The surface covered by the binder lay on a zinc finger CHC2-type domain-containing protein from Alphaproteobacteria. It comprised a glycine-rich stretch of strand, neighbouring strands and loops bearing aromatic and charged side chains, and an adjoining helical patch. The binder was a nanobody (VHH) of 123 residues.

Target sequence: MRKKYSYKKDIFQKGRAILERNHSSILPRILPGGKVIGNEYVATNPNRADKHLGSFKFNLRTGKWCEFAEGIGGNDIISFYAYLSRKSQKEALLELLDIIGERI

Starting nanobody: QVQLVETGGGLVQAGGSLRLSCAASGSTSSILLMGWFRQAPGKEREFVATIFWSDGDTYYADSVKGRFTISRDNGKNMVYLQMHSLKPEDTAIYYCAAKLKTGGSFWSGWSYWGQGTQVTVSS

Structure prediction before any mutation:
């Protein structure tokens, strides 16, 4: 039987749950050179030519993030990596899971 | 489709206050973020403030932190920008913008923009 929409929803929900336990290990690997300040990972946006520190802030507890030059943000590491890598959210999910050695 | 309409701009003296409003209509259930941007003559559009639609968490550009407050009223599909301690440097057209939750090209930026409202701060 067809489960396309259910399968699609399930992998994002499952993936977020797995990834949220691993924010601190993932962030330095996908965006090296940042600093942890309080609960936030702070780094420059490598996709921009400007030289201002703090272009990205990612909250390691909640997964909320913002890019301060463009004002774009999101609620999870999947959207963050999709924005950072300029990939679809599905591609970002699969790559992030691969980084931490997980399968859905 | 989302339509955004800004109101509340005007002429104000330095040190004064204004409150901008942005009314969202259309398919608003999909909104992830609302934001305010501004563009002064001869300059690029710059980020001012962002609010998460679901829980009201906010982010501000350094240039307005402590002086401007973004807020929302989900029941009325309204976003506000309360501006205090205005300076001549705040003179710009202010734009409301929305980002949707939908997947795909998340990296493509803000989904919808208003037409803008002029704020002029005189000395």
């Amino acid at each position: 039987m067809r489960k396309k929409y259910s399968y699609k929803k399930d992998i994002f929900q499952k993936g977020r749950a797995i990834l949220e336990r691993n924010h601190s290990s993932i962030l330095p690997r996908i965006l090296p050179g940042g600093k942890v300040i309080g609960n936030e990972y702070v780094a420059t946006n490598p996709n921009r030519a400007d030289k201002h520190l703090g272009s990205f802030k990612f909250n390691l507890r909640t997964g909320k993030w913002c890019e301060f030059a463009e004002g774009i943000g999101g609620n999870d590491i999947i959207s963050f990596y999709a924005y950072l890598s300029r990939k679809s959210q599905k591609e970002a999910l699969l790559e992030l899971l691969d980084i931490i050695g997980e399968r859905i | 489709q989302v339509q955004l309409v800004e109101t509340g701009g005007g002429l104000v003296q330095a040190g004064g206050s204004l409150r901008l409003s942005c009314a969202a209509s259309g398919s608003t259930s999909s909104i992830l973020l609302m934001g305010w941007f501004r563009q002064a003559p001869g300059k690029e559009r710059e980020f001012v403030a962002t609010i998460f639609w679901s829980d009201g968490d906010t982010y501000y550009a350094d240039s307005v932190k402590g002086r401007f407050t973004i807020s929302r009223d989900n029941g009325k599909n309204m976003v506000y920008l309360q501006m205090h301690s205005l300076k001549p440097e705040d003179t710009a057209i202010y734009y409301c913008a929305a980002k949707l939750k939908t997947g795909g090209s998340f990296w493509s930026g803000w989904s919808y923009w208003g037409q803008g409202t002029q704020v002029t701060v005189s000395s």

All structures and binding outcomes described here were computed, and none was measured. Residues are numbered sequentially along each chain, without an antibody numbering scheme.

Initially, the nanobody's CDR2 lay along target K64, C66, F68 and G71 to N75, while CDR3 reached from target E70 to the region around Y83. Framework residues F37 and F47 met target E70, F68 and G71. Each variant was made from, and compared with, the current lead, at first the starting nanobody. All edits were to the binder.

## Variant 1: F52Y

F52 in CDR2 rested against target G73, G74 and N75. Adding a hydroxyl to its ring gave a large predicted loss. The complex could not be modelled reliably, leaving no contacts to explain why so small an edit cost so much.

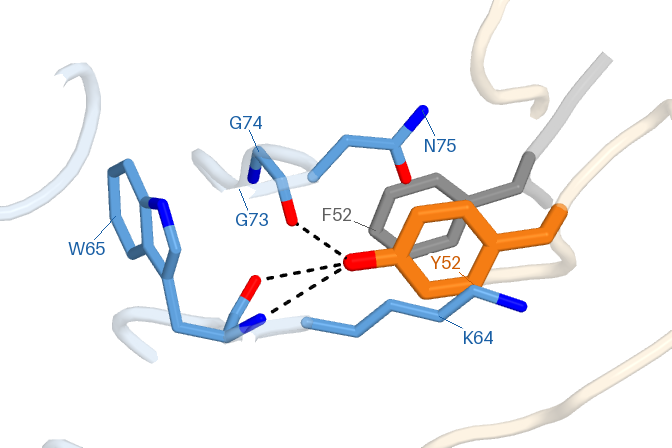
F52Y beside target K64, W65 and G73 to N75, with the old side chain gray, the new one orange and target residues blue. Each close-up shows one of several predicted models, with close polar atoms joined by dashes; the text follows the consensus of the predictions, so the two can differ.

## Variant 2: F52Y+S111D

The same edit was paired with one at CDR3 residue S111, which had no lasting target contact. This variant ranked higher and became the current lead. Y52 touched target K64, G74 and N75 and hydrogen-bonded to the backbone of W65 and G74, while binder F106 left target I72. D111 made no lasting contact either, so its part in reversing the previous result was presumably indirect, perhaps through the conformation of CDR3.

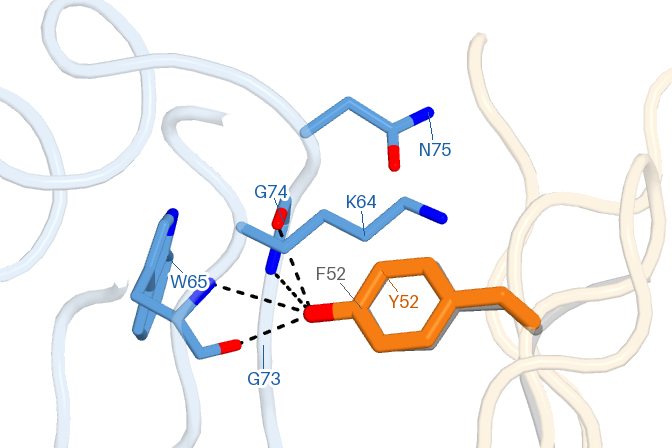
F52Y with target K64, W65, G73, G74 and N75.

## Variant 3: Y59S

The ring of Y59 in CDR2 lay on target C66 and F68. Serine in its place was predicted to impair binding severely. It only grazed C66, which suggested that this nonpolar patch needed a larger side chain to cover it.

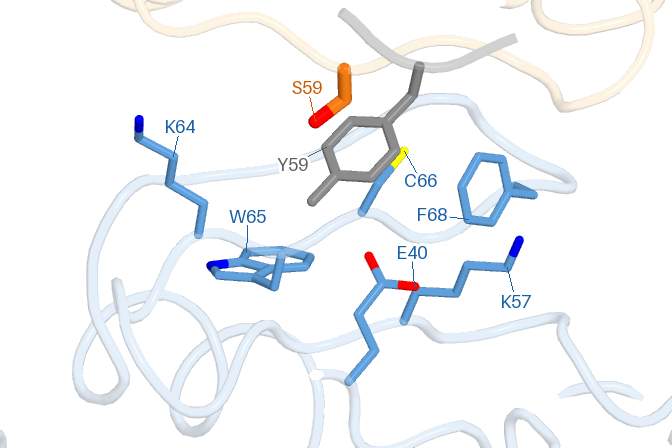
Y59S with target E40, K57, K64, W65, C66 and F68.

## Variant 4: D55L

D55 in CDR2 formed a salt bridge with target K64. The leucine variant was expected to be a much weaker binder, and its placement on the target was uncertain. Leucine resembles aspartate in shape but is uncharged, so loss of the ion pair was the likely cause.

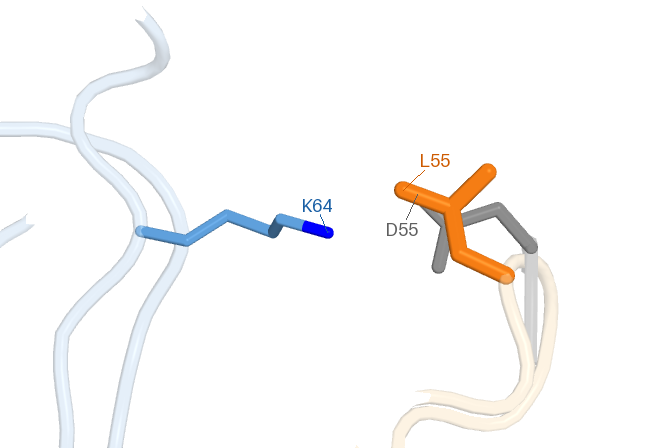
D55L with target K64.

## Variant 5: L33Q+W107Y

L33 in CDR1 touched target I72 and G73, and W107 in CDR3 lay against target Y83 and R86. Changing both led to a large predicted loss, with no dependable model of the complex. Either a polar amide beside I72 or a smaller ring beside Y83 could have been responsible.

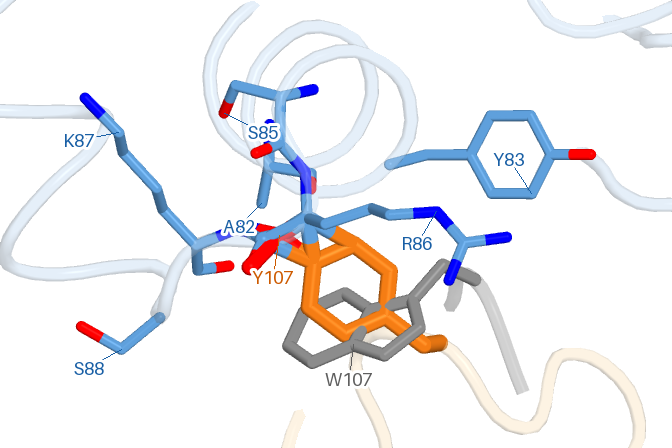
W107Y with target A82, Y83 and S85 to S88.

## Variant 6: Y59W

Here the tyrosine over target C66 and F68 was enlarged to tryptophan. The edit was predicted to improve binding and was carried forward. The indole kept both contacts and also reached target E40, K57, K64 and W65, so broader coverage of the strands was a plausible reason.

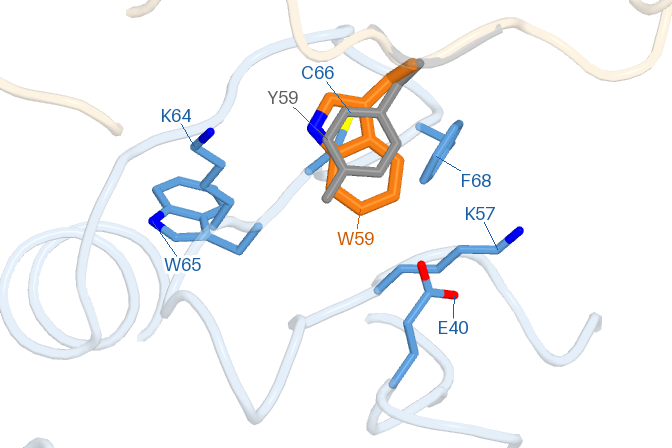
Y59W with target E40, K57, K64, W65, C66 and F68.

## Variant 7: W59F

W59, now spanning the target surface from E40 and K57 to C66 and F68, was reduced to phenylalanine. The ranking was essentially unchanged, and the lead kept tryptophan. F59 touched only target C66, F68 and G71, and binder Y52 lost its hold on target N75 and its hydrogen bond to G74. The indole's extra reach therefore seemed dispensable, and contacts alone did not explain its advantage over tyrosine.

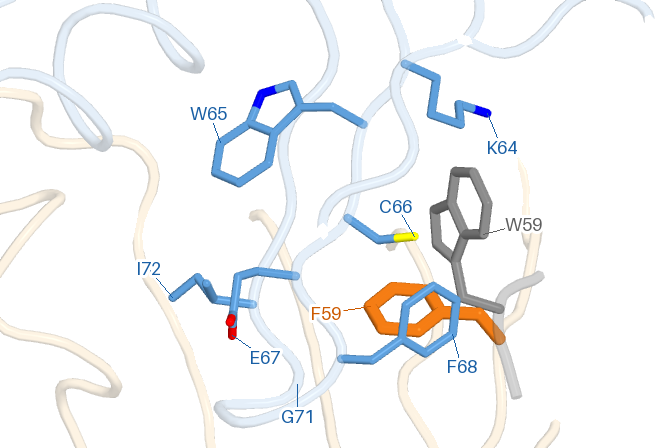
W59F with target K64 to F68, G71 and I72.

## Variant 8: L32Y+W110Y

L32 in CDR1 only brushed target G73 and N75, whereas W110 in CDR3 lay on target G71 and I72 and hydrogen-bonded to the backbone of E70. With tyrosine at both positions, the variant ranked far lower and had no well-defined binding mode. Tyrosine may have been unable to reproduce the indole's hydrogen bond, although crowding at position 32 was also possible.

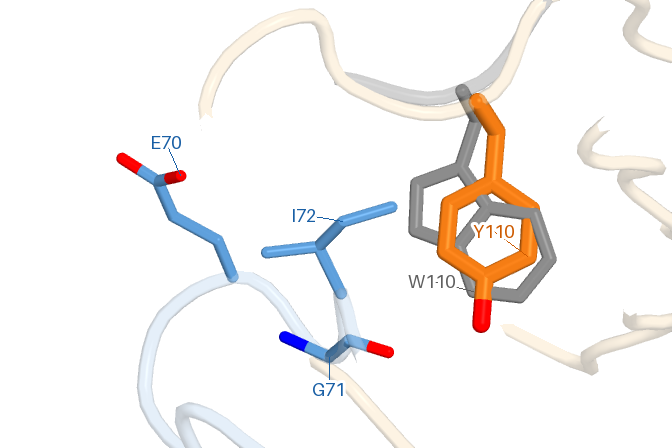
W110Y with target E70, G71 and I72, the variant laid onto the earlier design's pose.

## Variant 9: Y52I

Y52 contacted target K64, G74 and N75 and bonded to the backbone of W65 and G74. Isoleucine brought a predicted loss. It touched only N75, and binder W59 and F106 lost contact with target K57 and G73, respectively. A branched side chain probably fitted the exposed backbone less well than a flat ring.

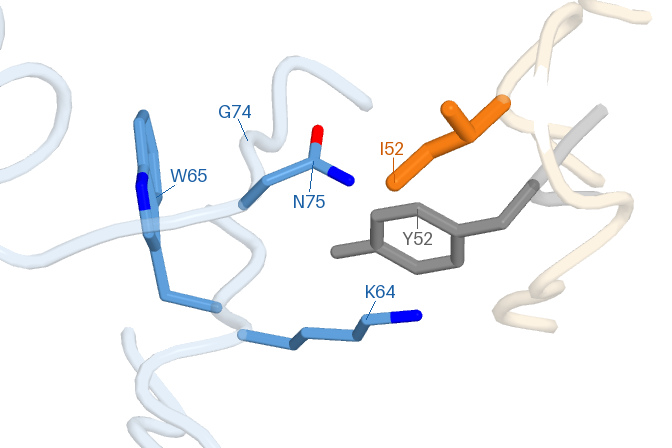
Y52I with target K64, W65, G74 and N75.

## Variant 10: W107N+G109P

Both edits fell in CDR3, where W107 met target Y83 and R86 and G109 lightly touched target I72. A much weaker binder was expected from the pair. Neither new residue held a target contact, binder T50 lost its hydrogen bond to target G71, and binder F106 left target G73. Removing the large ring, stiffening the loop with proline, or both may have unsettled the interface.

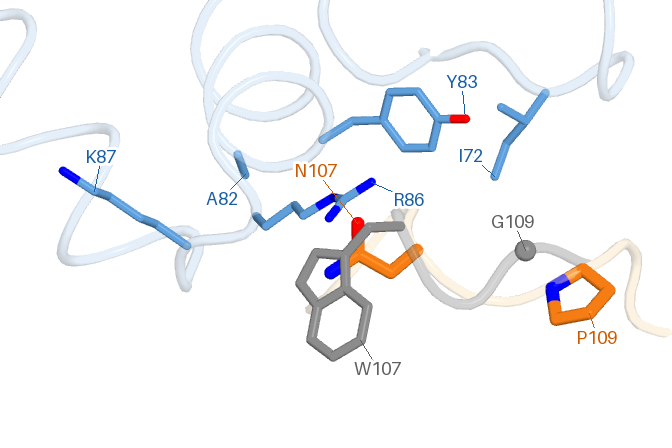
W107N+G109P with target I72, A82, Y83, R86 and K87.

## Variant 11: Y52D+D57L

In CDR2, Y52 bonded to the backbone of target W65 and G74, and D57 lay against target K64 in a salt bridge. Replacing both was predicted to impair binding greatly. D52 found no stable partner, L57 touched K64 without pairing with its charge, and the salt bridge from binder D55 also disappeared. Binder W59 gained contacts with target G73, G74 and the backbone of W65, but these apparently could not compensate. The separate costs of the edits remained unknown.

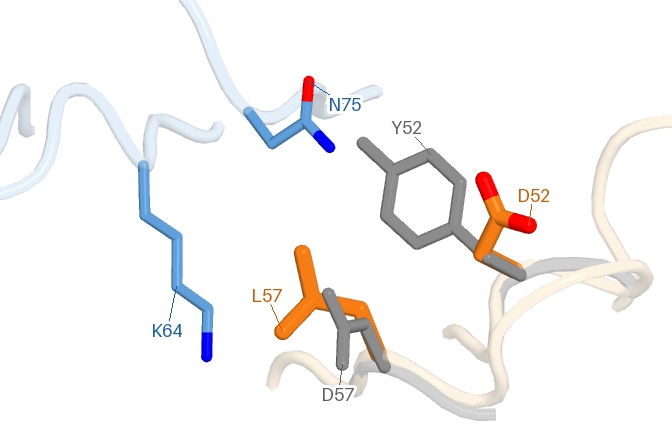
Y52D+D57L with target K64 and N75, the old binder laid onto the new pose.

## Variant 12: W59Y+F106E

W59 covered target C66, F68 and their neighbours, while F106 in CDR3 sat among target W65, G73, S79 and Y83. The double edit produced a large predicted loss and no trustworthy complex. Since earlier leads had accommodated Y59, the charge placed among aromatic rings at position 106 was the likelier cause, though it was not tested alone.

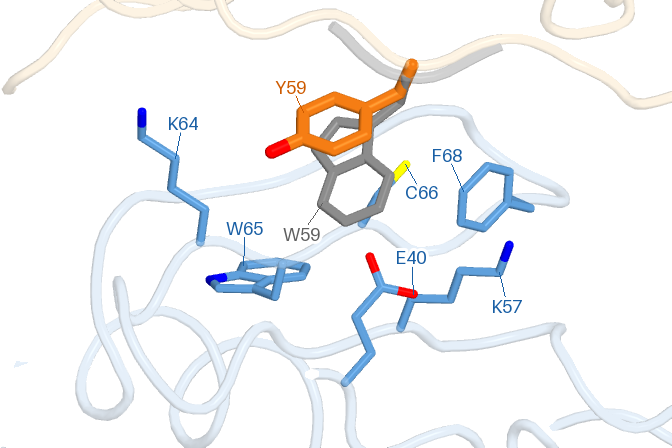
W59Y with target E40, K57, K64, W65, C66 and F68, the variant laid onto the earlier design's pose.

## Variant 13: Y52F+W59F

Phenylalanine replaced both Y52, with its bonds to the backbone of target W65 and G74, and W59, which lay over target C66 and F68. Predicted binding stayed about level, and the lead was retained. F52 touched target K64 and G73 to N75 without those bonds, and F59 kept C66 and F68. In CDR3, F106 regained target I72 and W107 hydrogen-bonded to the backbone of target R86. The rings thus seemed more important than their polar groups, although the CDR3 gains may have masked a cost.

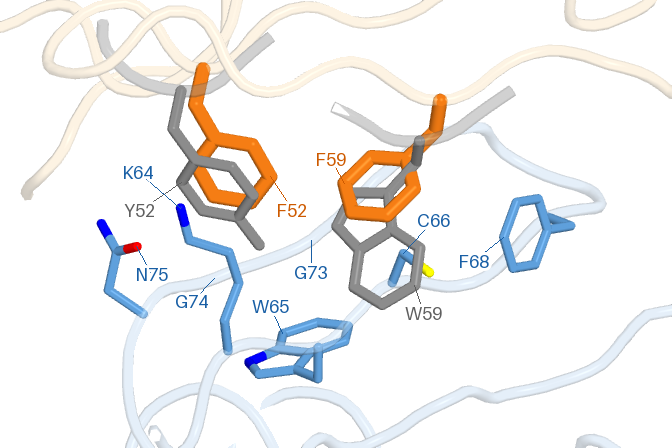
Y52F+W59F with target K64, W65, C66, F68 and G73 to N75.

## Variant 14: F106L

F106, lodged among target W65, G73, S79 and Y83, was exchanged for a smaller hydrophobic residue. The variant ranked lower. L106 touched W65, I72 and Y83 but not G73 or S79, and binder L33, Y52 and W59 lost contact with target G73, K64 and K57, respectively. Leucine probably filled this aromatic site less completely.

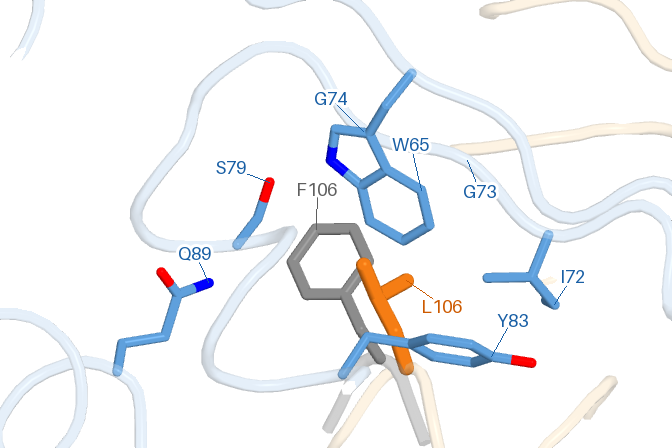
F106L with target W65, I72, G73, G74, S79, Y83 and Q89.

## Variant 15: L33M

L33 in CDR1 rested on target G73 in the current lead. Methionine, longer and unbranched, was predicted to impair binding sharply. It touched target I72 instead, and binder D57 no longer lay against target K64. These modest shifts did not account for the size of the loss, though the site may have been sensitive to shape.

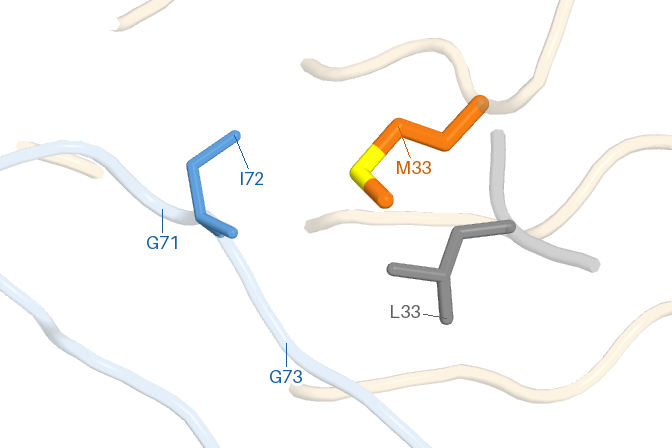
L33M with target G71, I72 and G73.

## Variant 16: W107D

Aspartate replaced the CDR3 tryptophan that lay against target Y83 and R86. The predicted loss was large, and the binder could not be placed with any certainty. Although target R86 and K87 offered positive charge nearby, a small acid apparently could not substitute for a broad ring.

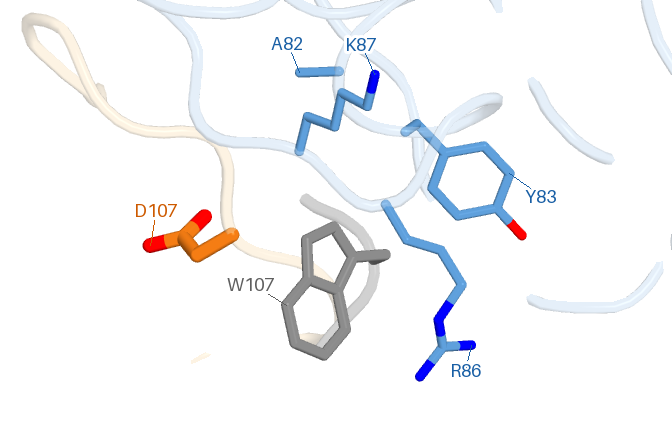
W107D with target A82, Y83, R86 and K87, the variant laid onto the earlier design's pose.

## Variant 17: T50H

T50 in CDR2 hydrogen-bonded to the backbone of target G71. Histidine gave a predicted gain, and this variant became the current lead. H50 preserved the bond and added contact with target C66, while binder W59 lost touch with target K64. The imidazole probably filled more space while still satisfying the backbone.

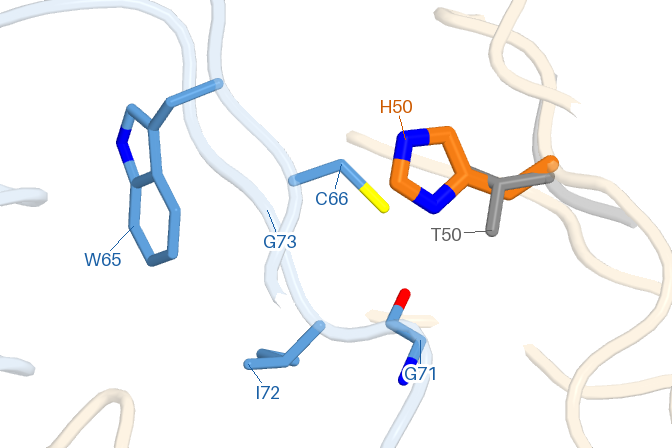
T50H with target W65, C66, G71, I72 and G73.

## Variant 18: Y52S

Y52, still touching target K64, G74 and N75 and bonded to the backbone of W65 and G74, was shortened to serine. This variant was expected to be a far weaker binder and yielded no reliable arrangement of the two chains. A hydroxyl without the ring presumably could neither reach nor cover the same surface.

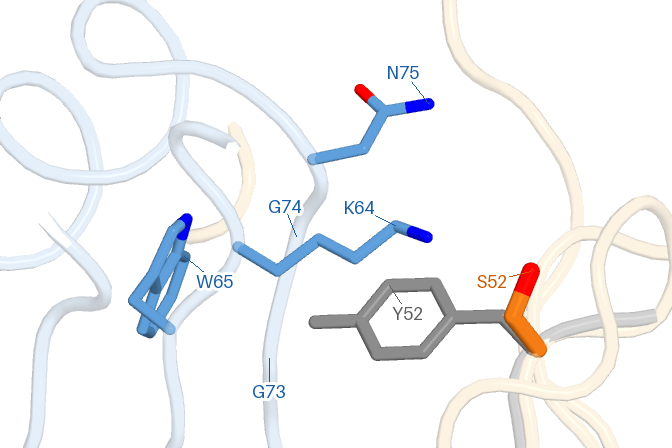
Y52S with target K64, W65 and G73 to N75, the variant laid onto the earlier design's pose.

## The final design and the target's preferences

The best design was variant 17, carrying T50H+F52Y+Y59W+S111D. It ranked far higher than the starting nanobody, and its interface was predicted with confidence.

Final nanobody: QVQLVETGGGLVQAGGSLRLSCAASGSTSSILLMGWFRQAPGKEREFVAHIYWSDGDTWYADSVKGRFTISRDNGKNMVYLQMHSLKPEDTAIYYCAAKLKTGGSFWSGWDYWGQGTQVTVSS

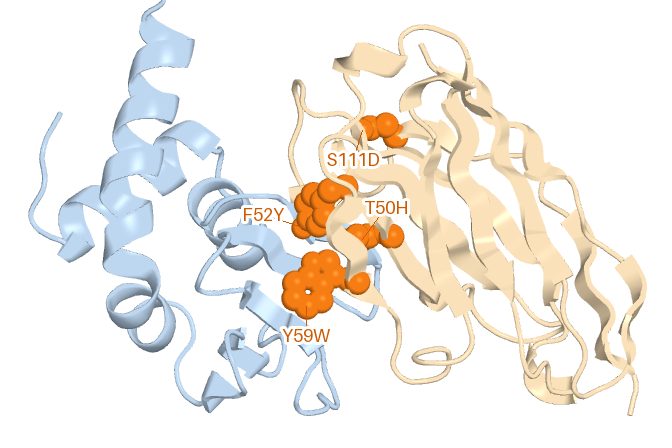
The whole final complex, with the target pale blue, the binder pale orange and side chains that differ from the start as orange spheres.

The predictions favored aromatic side chains across much of this surface. In CDR2, these were tryptophan or phenylalanine at 59 over target C66 and F68, and a ring at 52 along target G74 and N75. Tyrosine at 52 was favored only with D111, an edit never tested alone. In CDR3, they were F106 between target W65 and Y83, and W107 against target Y83 and R86.

Binder H50 and W110 combined ring contact with hydrogen bonds to the target backbone at G71 and E70, respectively. Target K64 was paired with binder D55 and D57, and binder position 33 favored leucine beside target G73. The evidence for keeping D57 and W110 came only from double edits.

The predictions argued against small or aliphatic residues in place of the rings, against acids at 52, 106 or 107, and against removing the negative charge facing target K64. Even a conservative edit such as L33M was predicted to be costly, so side-chain shape appeared to matter as well as hydrophobicity.